Designing a minibinder against a probable nicotinate-nucleotide adenylyltransferase

The binder covers one face of a target helix, along with the loop leading into it and a short neighbouring stretch of chain. This surface mixes hydrophobic and charged side chains, and belongs to a probable nicotinate-nucleotide adenylyltransferase from Eubacteriales. Nothing here rests on binding measurements: every structure and every outcome is a prediction.

Target sequence: MGKERRKKVGILGGTFDPIHTGHLILAEEACEAFSLDYVLIMPNGNPPHKAGQVHASMAQRTRMAELAVADNPHLRVSDFEKTPQDYHYTYETLEFLAEQNPDTEYYFILGADSLMLFHTWKEPQRICDQCAILAAVRDGMRPLELESWIEALTKKYGARIYPLSTTNIDISSNMIREKVQSRRSIRYYVPAPVEAYIYAEGLYLPGRES

Starting binder, a helical protein of 65 residues: MDFDIIEAIIKALLEVLEKLIREARDNGDKELYKAAKELYAEVILALMDVHERKQERQRRRRGWR

In silico complex, binder last:
């Protein structure tokens, strides 16, 4: 009996404070462009050096991600009850996932600007050992820079890095938090259920940041 | 050794090489273009090494603070 096709799963990590339309489009485009079975939305735990910079709790950020992807079978939110909460670094999470799902091919999605800092992450070689990398092209990085950084990282780590052409969506979580703080509309910057949740929880309002 | 100065020099070199690469491309000089791109990638590797050495220096200094 021949081998069955391995599952292909994208991973989009981030703080997601909050998740927004730009994140969703990126994940959907990655799923489509690389024929992924789905993309796993993976809110970060709180690394020690970022705890004071996160406004919504882990539970709230996870809930917003769940609301955002509820009607899309291409996107799923990570089940944190099955992922050890002691892991603080990407390589630890990837090694856990690979151990639990040895027949799954993982594709880690990151912005091309993050690629220029990838070598400063904890244990980059161990990350590259567990997954391919999808480098999302954004404004500010020219094709020459991207090609050269891919070549360098391939030489240094044996990395498998593939460019991902994406729709340029100029939305950030900081922009959304600032709009709420200034009592300006965030309509269409997040899905409607996420917008409703932000207001119901009182997130990002002046004097109510977590 | 002052790795901050070394890093600044390397970044300035990357800027010069990027300009050379663009000029070689625009002039159709395929040999210069290819050579300059290869050098650019090697200089990126050197930048990565400098970043790693700075991280190691910072770990040692934290033990004294």
């Amino acid at each position: 009996m021949g081998k069955e096709r391995r599952k292909k799963v994208g991973i989009l990590g981030g703080t997601f404070d909050p998740i927004h339309t730009g994140h969703l489009i990126l994940a959907e485009e990655a799923c489509e462009a690389f024929s992924l079975d789905y993309v796993l939305i993976m809110p970060n735990g709180n690394p020690p050096h970022k705890a004071g910079q996160v406004h919504a709790s882990m539970a709230q950020r996870t809930r917003m991600a769940e609301l955002a992807v509820a009607d899309n079978p291409h996107l799923r939110v990570s089940d944190f009850e099955k992922t050890p909460q002691d892991y603080h670094y990407t390589y630890e999470t990837l090694e856990f996932l690979a151990e639990q799902n040895p027949d799954t091919e993982y594709y880690f999605i990151l912005g091309a600007d993050s690629l220029m800092l990838f070598h400063t992450w904890k244990e980059p070689q161990r990350i590259c050992d567990q997954c391919a990398i999808l480098a999302a092209v954004r404004d500010g990085m020219r094709p020459l820079e991207l090609e050269s950084w891919i070549e360098a990282l391939t030489k240094k780590y044996g990395a498998r890095i593939y460019p991902l052409s994406t729709t340029n969506i100029d939305i950030s979580s900081n922009m959304i938090r600032e709009k709420v703080q200034s009592r300006r509309s965030i309509r269409y910057y997040v899905p409607a259920p996420v917008e409703a949740y932000i207001y119901a929880e009182g997130l990002y309002l002046p004097g109510r940041e977590s | 050794m002052d790795f901050d100065i070394i890093e600044a020099i390397i970044k300035a070199l990357l800027e010069v090489l990027e300009k050379l690469i663009r000029e070689a491309r625009d002039n159709g000089d395929k040999e210069l273009y290819k050579a300059a791109k290869e050098l650019y990638a090697e200089v990126i590797l050197a930048l990565m090494d400098v970043h790693e050495r700075k991280q190691e220096r910072q770990r040692r200094r934290r033990g004294w603070r």

The binder's second helix lies along the target from Glu147 to Lys156 and reaches His119 and Thr120, while its first helix sits near the target's Arg142, Leu144 and Glu145. Each candidate is made from the best design so far, called the template, and compared with it. All substitutions are in the binder.

1. Q: Say we engineer Ala41→Arg and Glu42→Gln into the second helix. Gain, loss, or no real change in binding? A: No real change is predicted. Arg41 rests against the target's Glu151 as alanine does, but brings its positive charge near the target's Lys155. Gln42 only grazes that lysine, giving up the glutamate's salt bridge, and the binder's Ile44 loses touch with the target's Ala152. These changes look unfavourable, so the even result suggests that this salt bridge matters little or is offset in some way. The starting design remains the template.

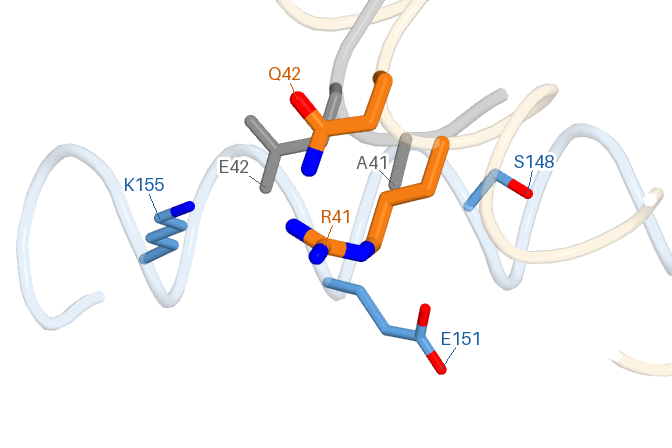
Ala41→Arg and Glu42→Gln beside the target's Ser148, Glu151 and Lys155, with old side chains in gray, new ones in orange and target residues in blue. These views use one predicted model apiece and draw its polar contacts as dashes; only those that persist from model to model count as bonds in the text.

2. Q: Do Ile21→Met in the first helix and Gln55→Arg in the second leave binding intact? A: Yes, and they are predicted to improve it. Met21 lies against the target's Leu144, as isoleucine does. Arg55 gives up the glutamine's hydrogen bond to the backbone of the target's Thr120 and only brushes that residue and His119. Elsewhere the binder's Arg25 meets Leu144, its Tyr40 meets Glu145, and its Lys37 gains a backbone hydrogen bond with Ser148. Flexible methionine may let this end settle more closely, though neither substitution is tested alone. Both enter the template.

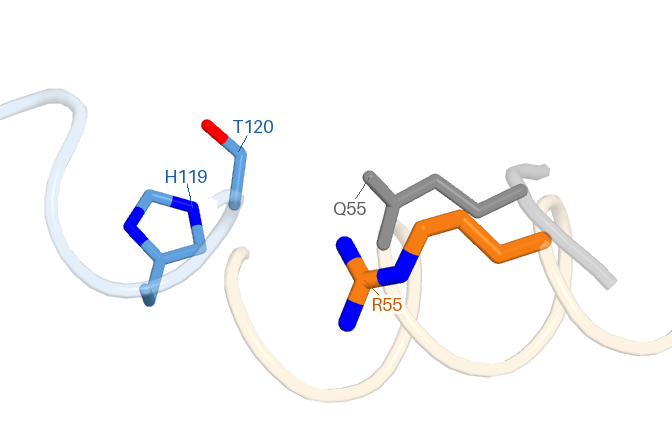
Gln55→Arg beside the target's His119 and Thr120.

3. Q: Suppose Ile44→Thr and Arg55→Tyr are introduced into the second helix. What happens to binding? A: It is predicted to weaken sharply, and the binder can no longer be placed reliably on the target. In the template, Ile44 nestles against the target's Ser148, Trp149 and Ala152, while Arg55 hardly reaches the target. Threonine may put a hydroxyl into largely hydrophobic surroundings, or the tyrosine ring may fit poorly near His119 and Thr120. The two effects cannot be separated, and neither substitution is kept.

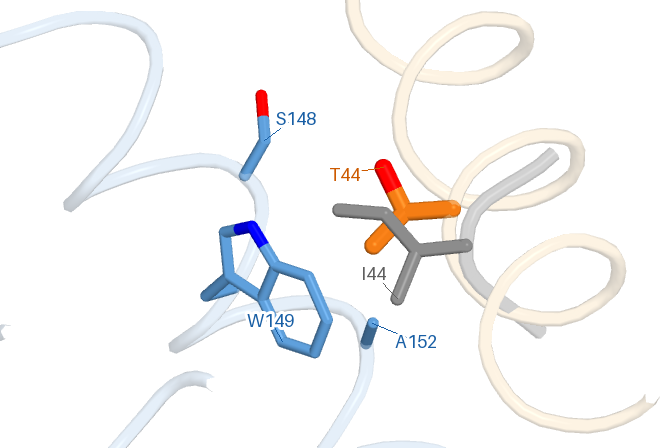
Ile44→Thr beside the target's Ser148, Trp149 and Ala152.

4. Q: Would the Leu47→Ile candidate bind more weakly than the template, or more strongly? A: Far more weakly, by prediction, with no dependable model of the complex. Leu47, in the second helix, makes only glancing contact with the target's Trp149, which does not explain so large an effect. Isoleucine is the same size but branches closer to the backbone, so it might disturb the helix or its packing. Leucine stays.

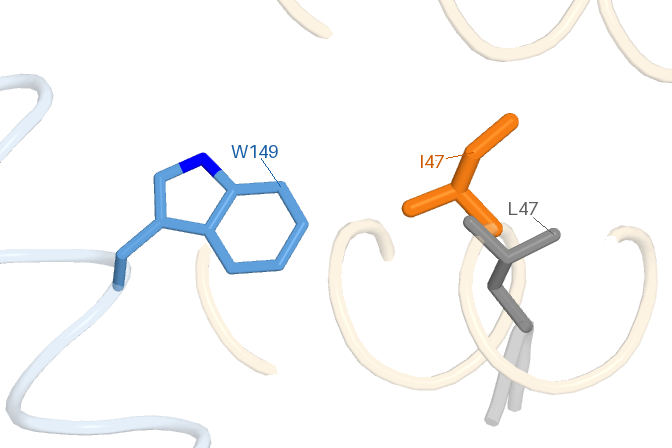
Leu47→Ile beside the target's Trp149.

5. Q: Say we put both Ile44→Ala and Met48→Ala into the second helix. Gain, loss, or no real change? A: A large predicted loss, leaving the binder's position uncertain. In the template, Met48 reaches among the target's His119, Trp149, Leu153 and Lys156, and Ile44 covers Trp149 from a helical turn away. Cutting both back to methyl groups probably leaves much of this hydrophobic patch unfilled, although the pair alone cannot show which matters more. The template is unchanged.

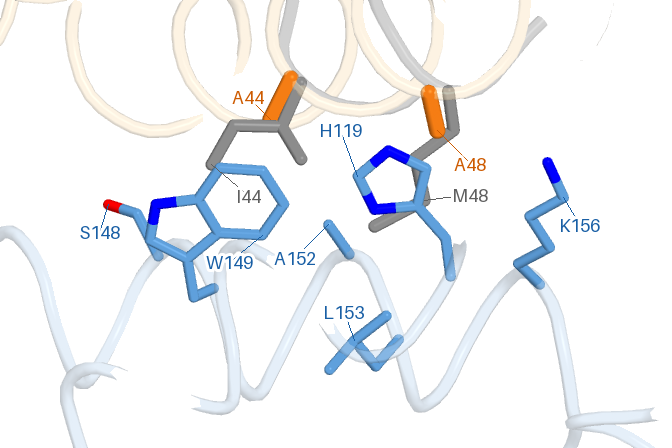
Met48→Ala and Ile44→Ala among the target's His119, Ser148, Trp149, Ala152, Leu153 and Lys156.

6. Q: Does binding survive Leu45→Gln in the second helix? A: It is predicted to be badly impaired. Leu45 leans on the target's Ala152 and Lys155, whereas glutamine scarcely reaches Ala152. The binder's Arg25 also leaves the target's Leu144, and its Lys37 switches salt-bridge partners from Glu147 to Glu151. A polar amide seems a poor cover for an alanine methyl group and the hydrocarbon stem of a lysine. Leucine is retained.

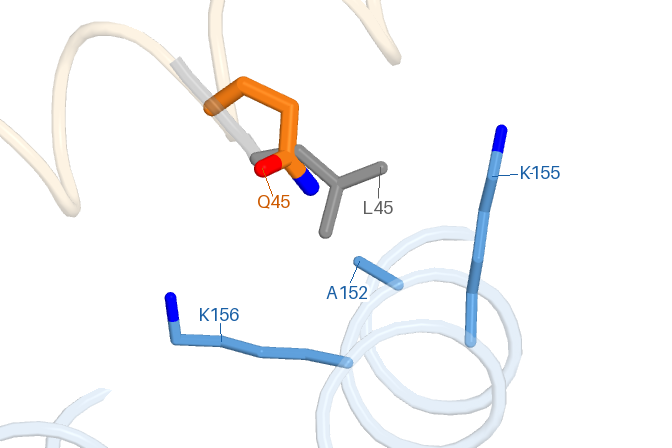
Leu45→Gln beside the target's Ala152, Lys155 and Lys156.

7. Q: Suppose the binder's C-terminal tail receives Trp64→Asp and Arg65→His. What becomes of binding? A: It is predicted to improve. Neither position holds a steady contact with the target before or after, so the contacts offer no explanation. The pair removes a large aromatic group and lowers the positive charge of an arginine-rich end, which might help indirectly. Both substitutions join the template.

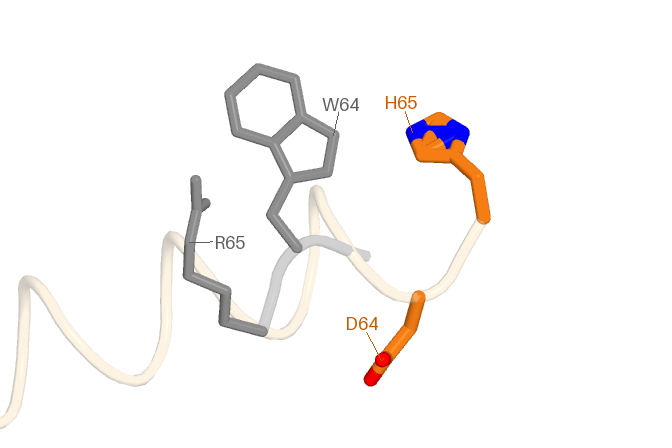
Trp64→Asp and Arg65→His, with the old binder laid onto the new pose and no target residue near enough to draw.

8. Q: Would His51→Asn, in the second helix, make binding weaker or stronger? A: Much weaker, according to the prediction. His51 both hydrogen-bonds to the target's His119 and presses against it. Asparagine keeps a hydrogen bond but loses the packing, and farther along the helix the binder's Lys37 and Ala41 lose their contacts with the target's Ser148. The histidine ring therefore seems to supply a fit that hydrogen bonding alone cannot. His51 stays.

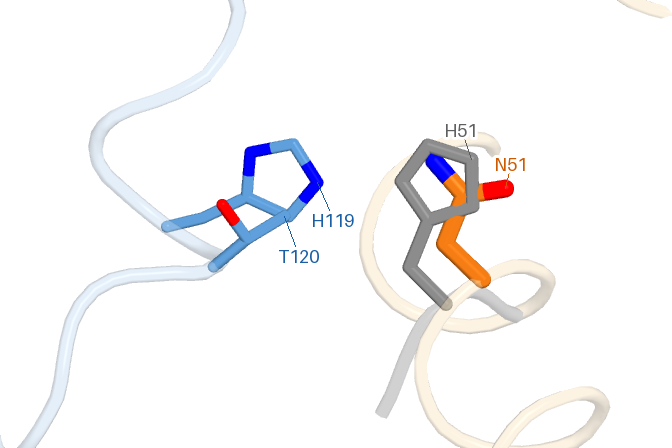
His51→Asn beside the target's His119 and Thr120.

9. Q: Say we build Tyr40→Trp into the second helix. Does binding gain, lose or hold steady? A: It loses heavily in the prediction, and no trustworthy binding arrangement emerges. Tyr40 lies against the target's Glu145 and Ser148, near the start of the target helix. Tryptophan is also aromatic, but its wider double ring may not fit that space, and it lacks the tyrosine hydroxyl. The template keeps tyrosine.

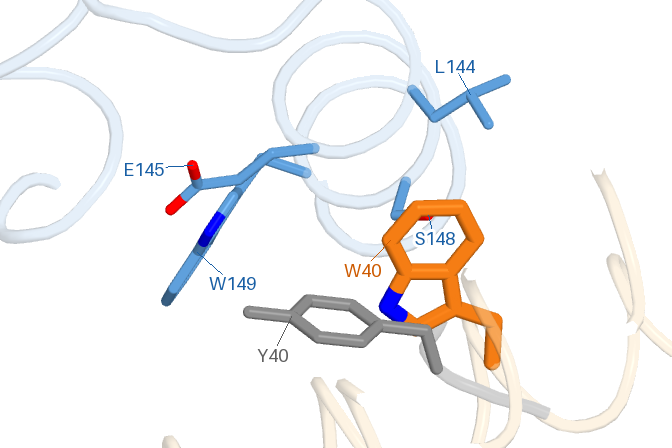
Tyr40→Trp near the target's Leu144, Glu145, Ser148 and Trp149.

10. Q: Do Arg25→Val in the first helix and Ala41→Leu in the second leave binding intact? A: No, they are predicted to impair it. Short Val25 loses the arginine's contact with the target's Leu144. Leu41 touches the target's Glu151 and Ala152, where alanine touches Ser148 and Glu151. The binder's Lys37 gains a salt bridge with Glu151 but loses its backbone hydrogen bond with Ser148, and its Arg22 comes near the like-charged Arg142 of the target. The helices may have shifted, and either substitution could be responsible. Neither is carried forward.

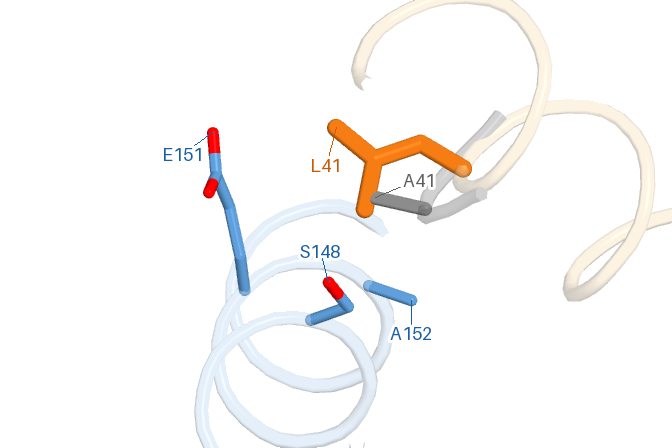
Ala41→Leu beside the target's Ser148, Glu151 and Ala152.

11. Q: Suppose Tyr40→Lys and Arg55→Leu go into the second helix together. How does binding respond? A: It is expected to weaken. Lys40 still touches the target's Ser148 but loses the tyrosine's contact with Glu145, and forms no salt bridge with it despite their opposite charges. Leu55 settles against the target's Thr120. The binder's Glu15 and Glu18 pair with the target's Arg142, but Arg25 leaves Leu144, and Lys37 and Ala41 lose their hold on Ser148. The new salt bridges apparently do not repay these losses, whichever substitution causes them. The template stands.

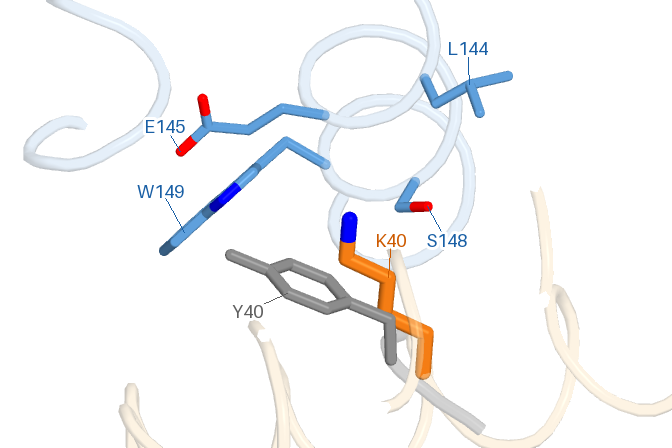
Tyr40→Lys near the target's Leu144, Glu145, Ser148 and Trp149.

12. Q: Would a candidate with Lys37→Arg and Tyr40→Trp bind more weakly than the template, or more strongly? A: Far more weakly, the prediction says, and the complex cannot be modelled with confidence. In the template these second-helix residues both meet the target's Ser148, Lys37 through a backbone hydrogen bond and Tyr40 through packing. Trp40 alone gives the same kind of result, so arginine evidently fails to rescue it, while its own effect remains unknown. Both are set aside.

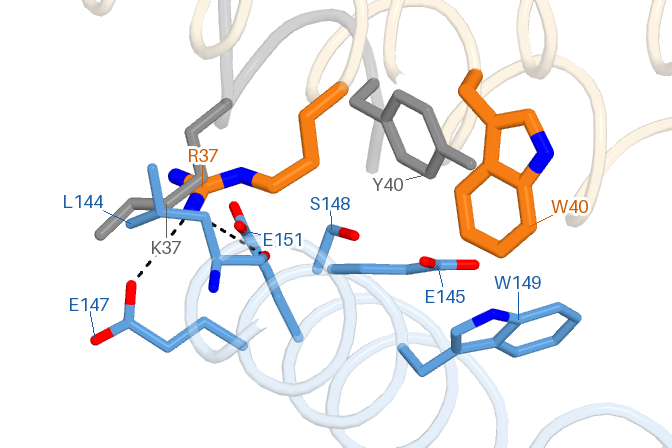
Lys37→Arg and Tyr40→Trp near the target's Leu144, Glu145, Glu147, Ser148, Trp149 and Glu151.

13. Q: Say we engineer Lys37→Tyr into the binder. Gain, loss, or no real change? A: A large loss is predicted, without a reliable placement of the binder. Besides its backbone hydrogen bond with the target's Ser148, Lys37 lies near the acidic Glu147 and Glu151, each of which it pairs with in some models. A stiff, uncharged ring gives up that attraction and may crowd the target helix. Lysine remains.

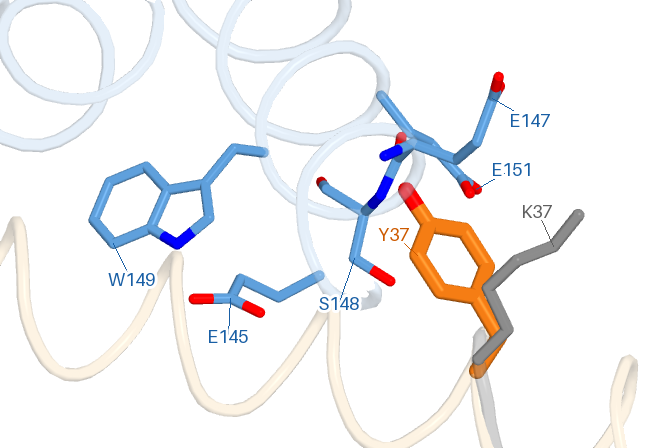
Lys37→Tyr, with the candidate laid onto the template's pose, near the target's Glu145, Glu147, Ser148, Trp149 and Glu151.

14. Q: Does Met48→Asn, in the second helix, leave binding intact? A: No, it is predicted to damage it severely, and no convincing complex is found. Methionine's long, flexible, nonpolar side chain fits among the target's His119, Trp149, Leu153 and Lys156. Asparagine is shorter and polar, so it probably neither fills the space nor suits its lining. This substitution isolates position 48 and agrees with the earlier double alanine result. Met48 is kept.

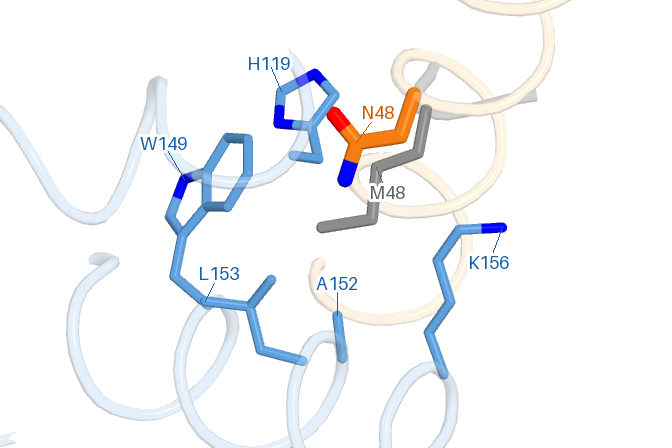
Met48→Asn, with the candidate laid onto the template's pose, among the target's His119, Trp149, Ala152, Leu153 and Lys156.

15. Q: Suppose Glu18→Lys is introduced into the first helix. What happens to binding? A: It is predicted to improve. Glu18 holds a negative charge close to the target's Glu145, and lysine replaces that repulsion with a salt bridge. The binder's Met48 also picks up contact with the target's Ala152. With no other substitution present, the charge reversal is the likely explanation. Lys18 becomes part of the template.

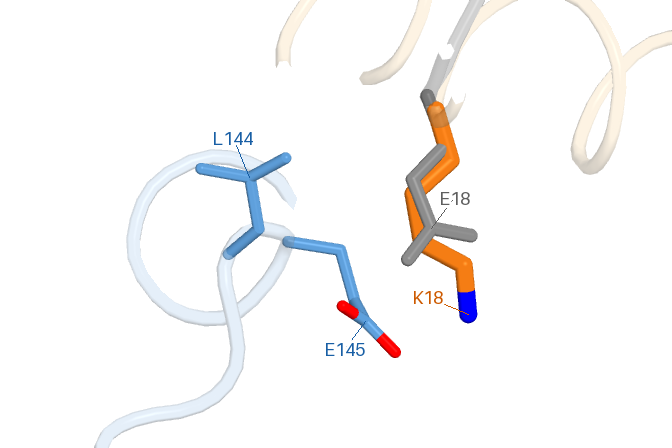
Glu18→Lys beside the target's Leu144 and Glu145.

16. Q: Would Arg25→Gln in the first helix, with Ile44→Ala in the second, make binding weaker or stronger? A: Neither; the prediction is roughly equal. Gln25 only skims the target's Leu144, and Ala44 keeps Trp149 while losing Ser148 and Ala152. Neighbouring binder residues adjust: Met21 moves from Leu144 to Glu145, Arg22 meets Leu144 as Tyr33 leaves it, and Tyr40 hydrogen-bonds to Trp149. These shifts may compensate. Position 44 can thus be small in this setting, which points to Met48 as the main loss in the double alanine candidate. The template is not replaced.

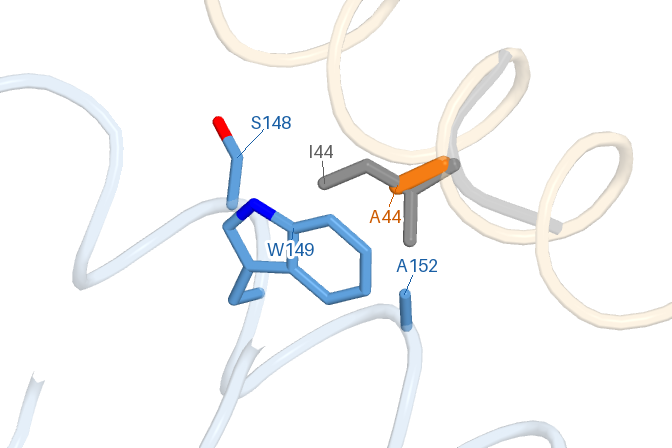
Ile44→Ala beside the target's Ser148, Trp149 and Ala152.

17. Q: Say we place Lys18→Phe and Met21→Leu in the first helix. Gain, loss, or no real change in binding? A: A large predicted loss. Phe18 spreads over the target's Arg142, Leu144 and Glu145 but cannot form the lysine's salt bridge, while Leu21 keeps contact with Leu144. The binder's Arg55 gains packing against the target's Thr120, yet Lys37 and Ala41 lose their contacts with Ser148. A hydrophobic ring may suit these charged surroundings poorly, though Leu21 could share the blame. Neither substitution is adopted.

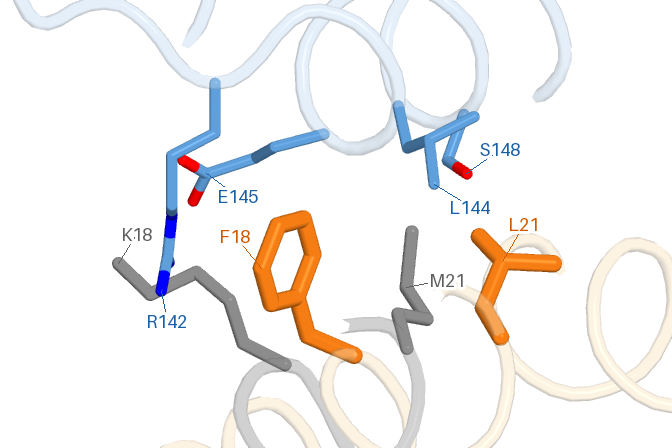
Lys18→Phe and Met21→Leu near the target's Arg142, Leu144, Glu145 and Ser148.

The best design overall is candidate 15, which carries Glu18→Lys, Ile21→Met, Gln55→Arg, Trp64→Asp and Arg65→His. It is predicted to bind far better than the starting design, and its interface is modelled with confidence.

Final binder: MDFDIIEAIIKALLEVLKKLMREARDNGDKELYKAAKELYAEVILALMDVHERKRERQRRRRGDH

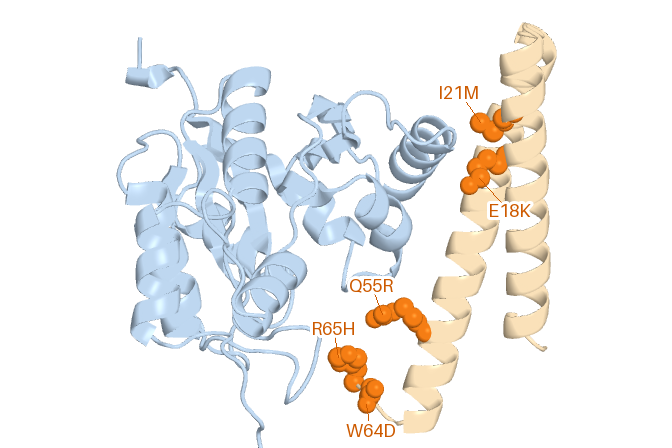
The whole final complex, with the target in pale blue, the binder in pale orange and side chains that differ from the start as orange spheres.

The predictions favor a binder whose second helix covers the target's Trp149, Ala152 and Leu153 with nonpolar side chains. That means a long, flexible methionine at 48, leucine at 45 and leucine rather than isoleucine at 47. Isoleucine serves at 44, though alanine is tolerated alongside Gln25. On either side of this core, the favored residues are His51, with both its ring and its hydrogen bond against the target's His119, and Tyr40, against the target's Glu145 and Ser148.

Around the edge, the predictions favor lysines at binder positions 18 and 37, facing the target's Glu145 and Glu147. The binder's Met21, Arg25 and Tyr33 cover Leu144, though their separate contributions are unresolved. Its Glu42 and Glu52 pair with the target's Lys155 and Lys156; the former appears dispensable and the latter is untested. The tail with Asp64 and His65 is also favored, for reasons the contacts do not reveal.

The changes to avoid, by prediction, are polar amides at 45 or 48, asparagine at 51, tryptophan at 40, tyrosine at 37 and a negative charge at 18. Several weaker candidates also lose contact with the target's Ser148, so extra contacts elsewhere seem a poor trade for keeping the binder's second helix seated there.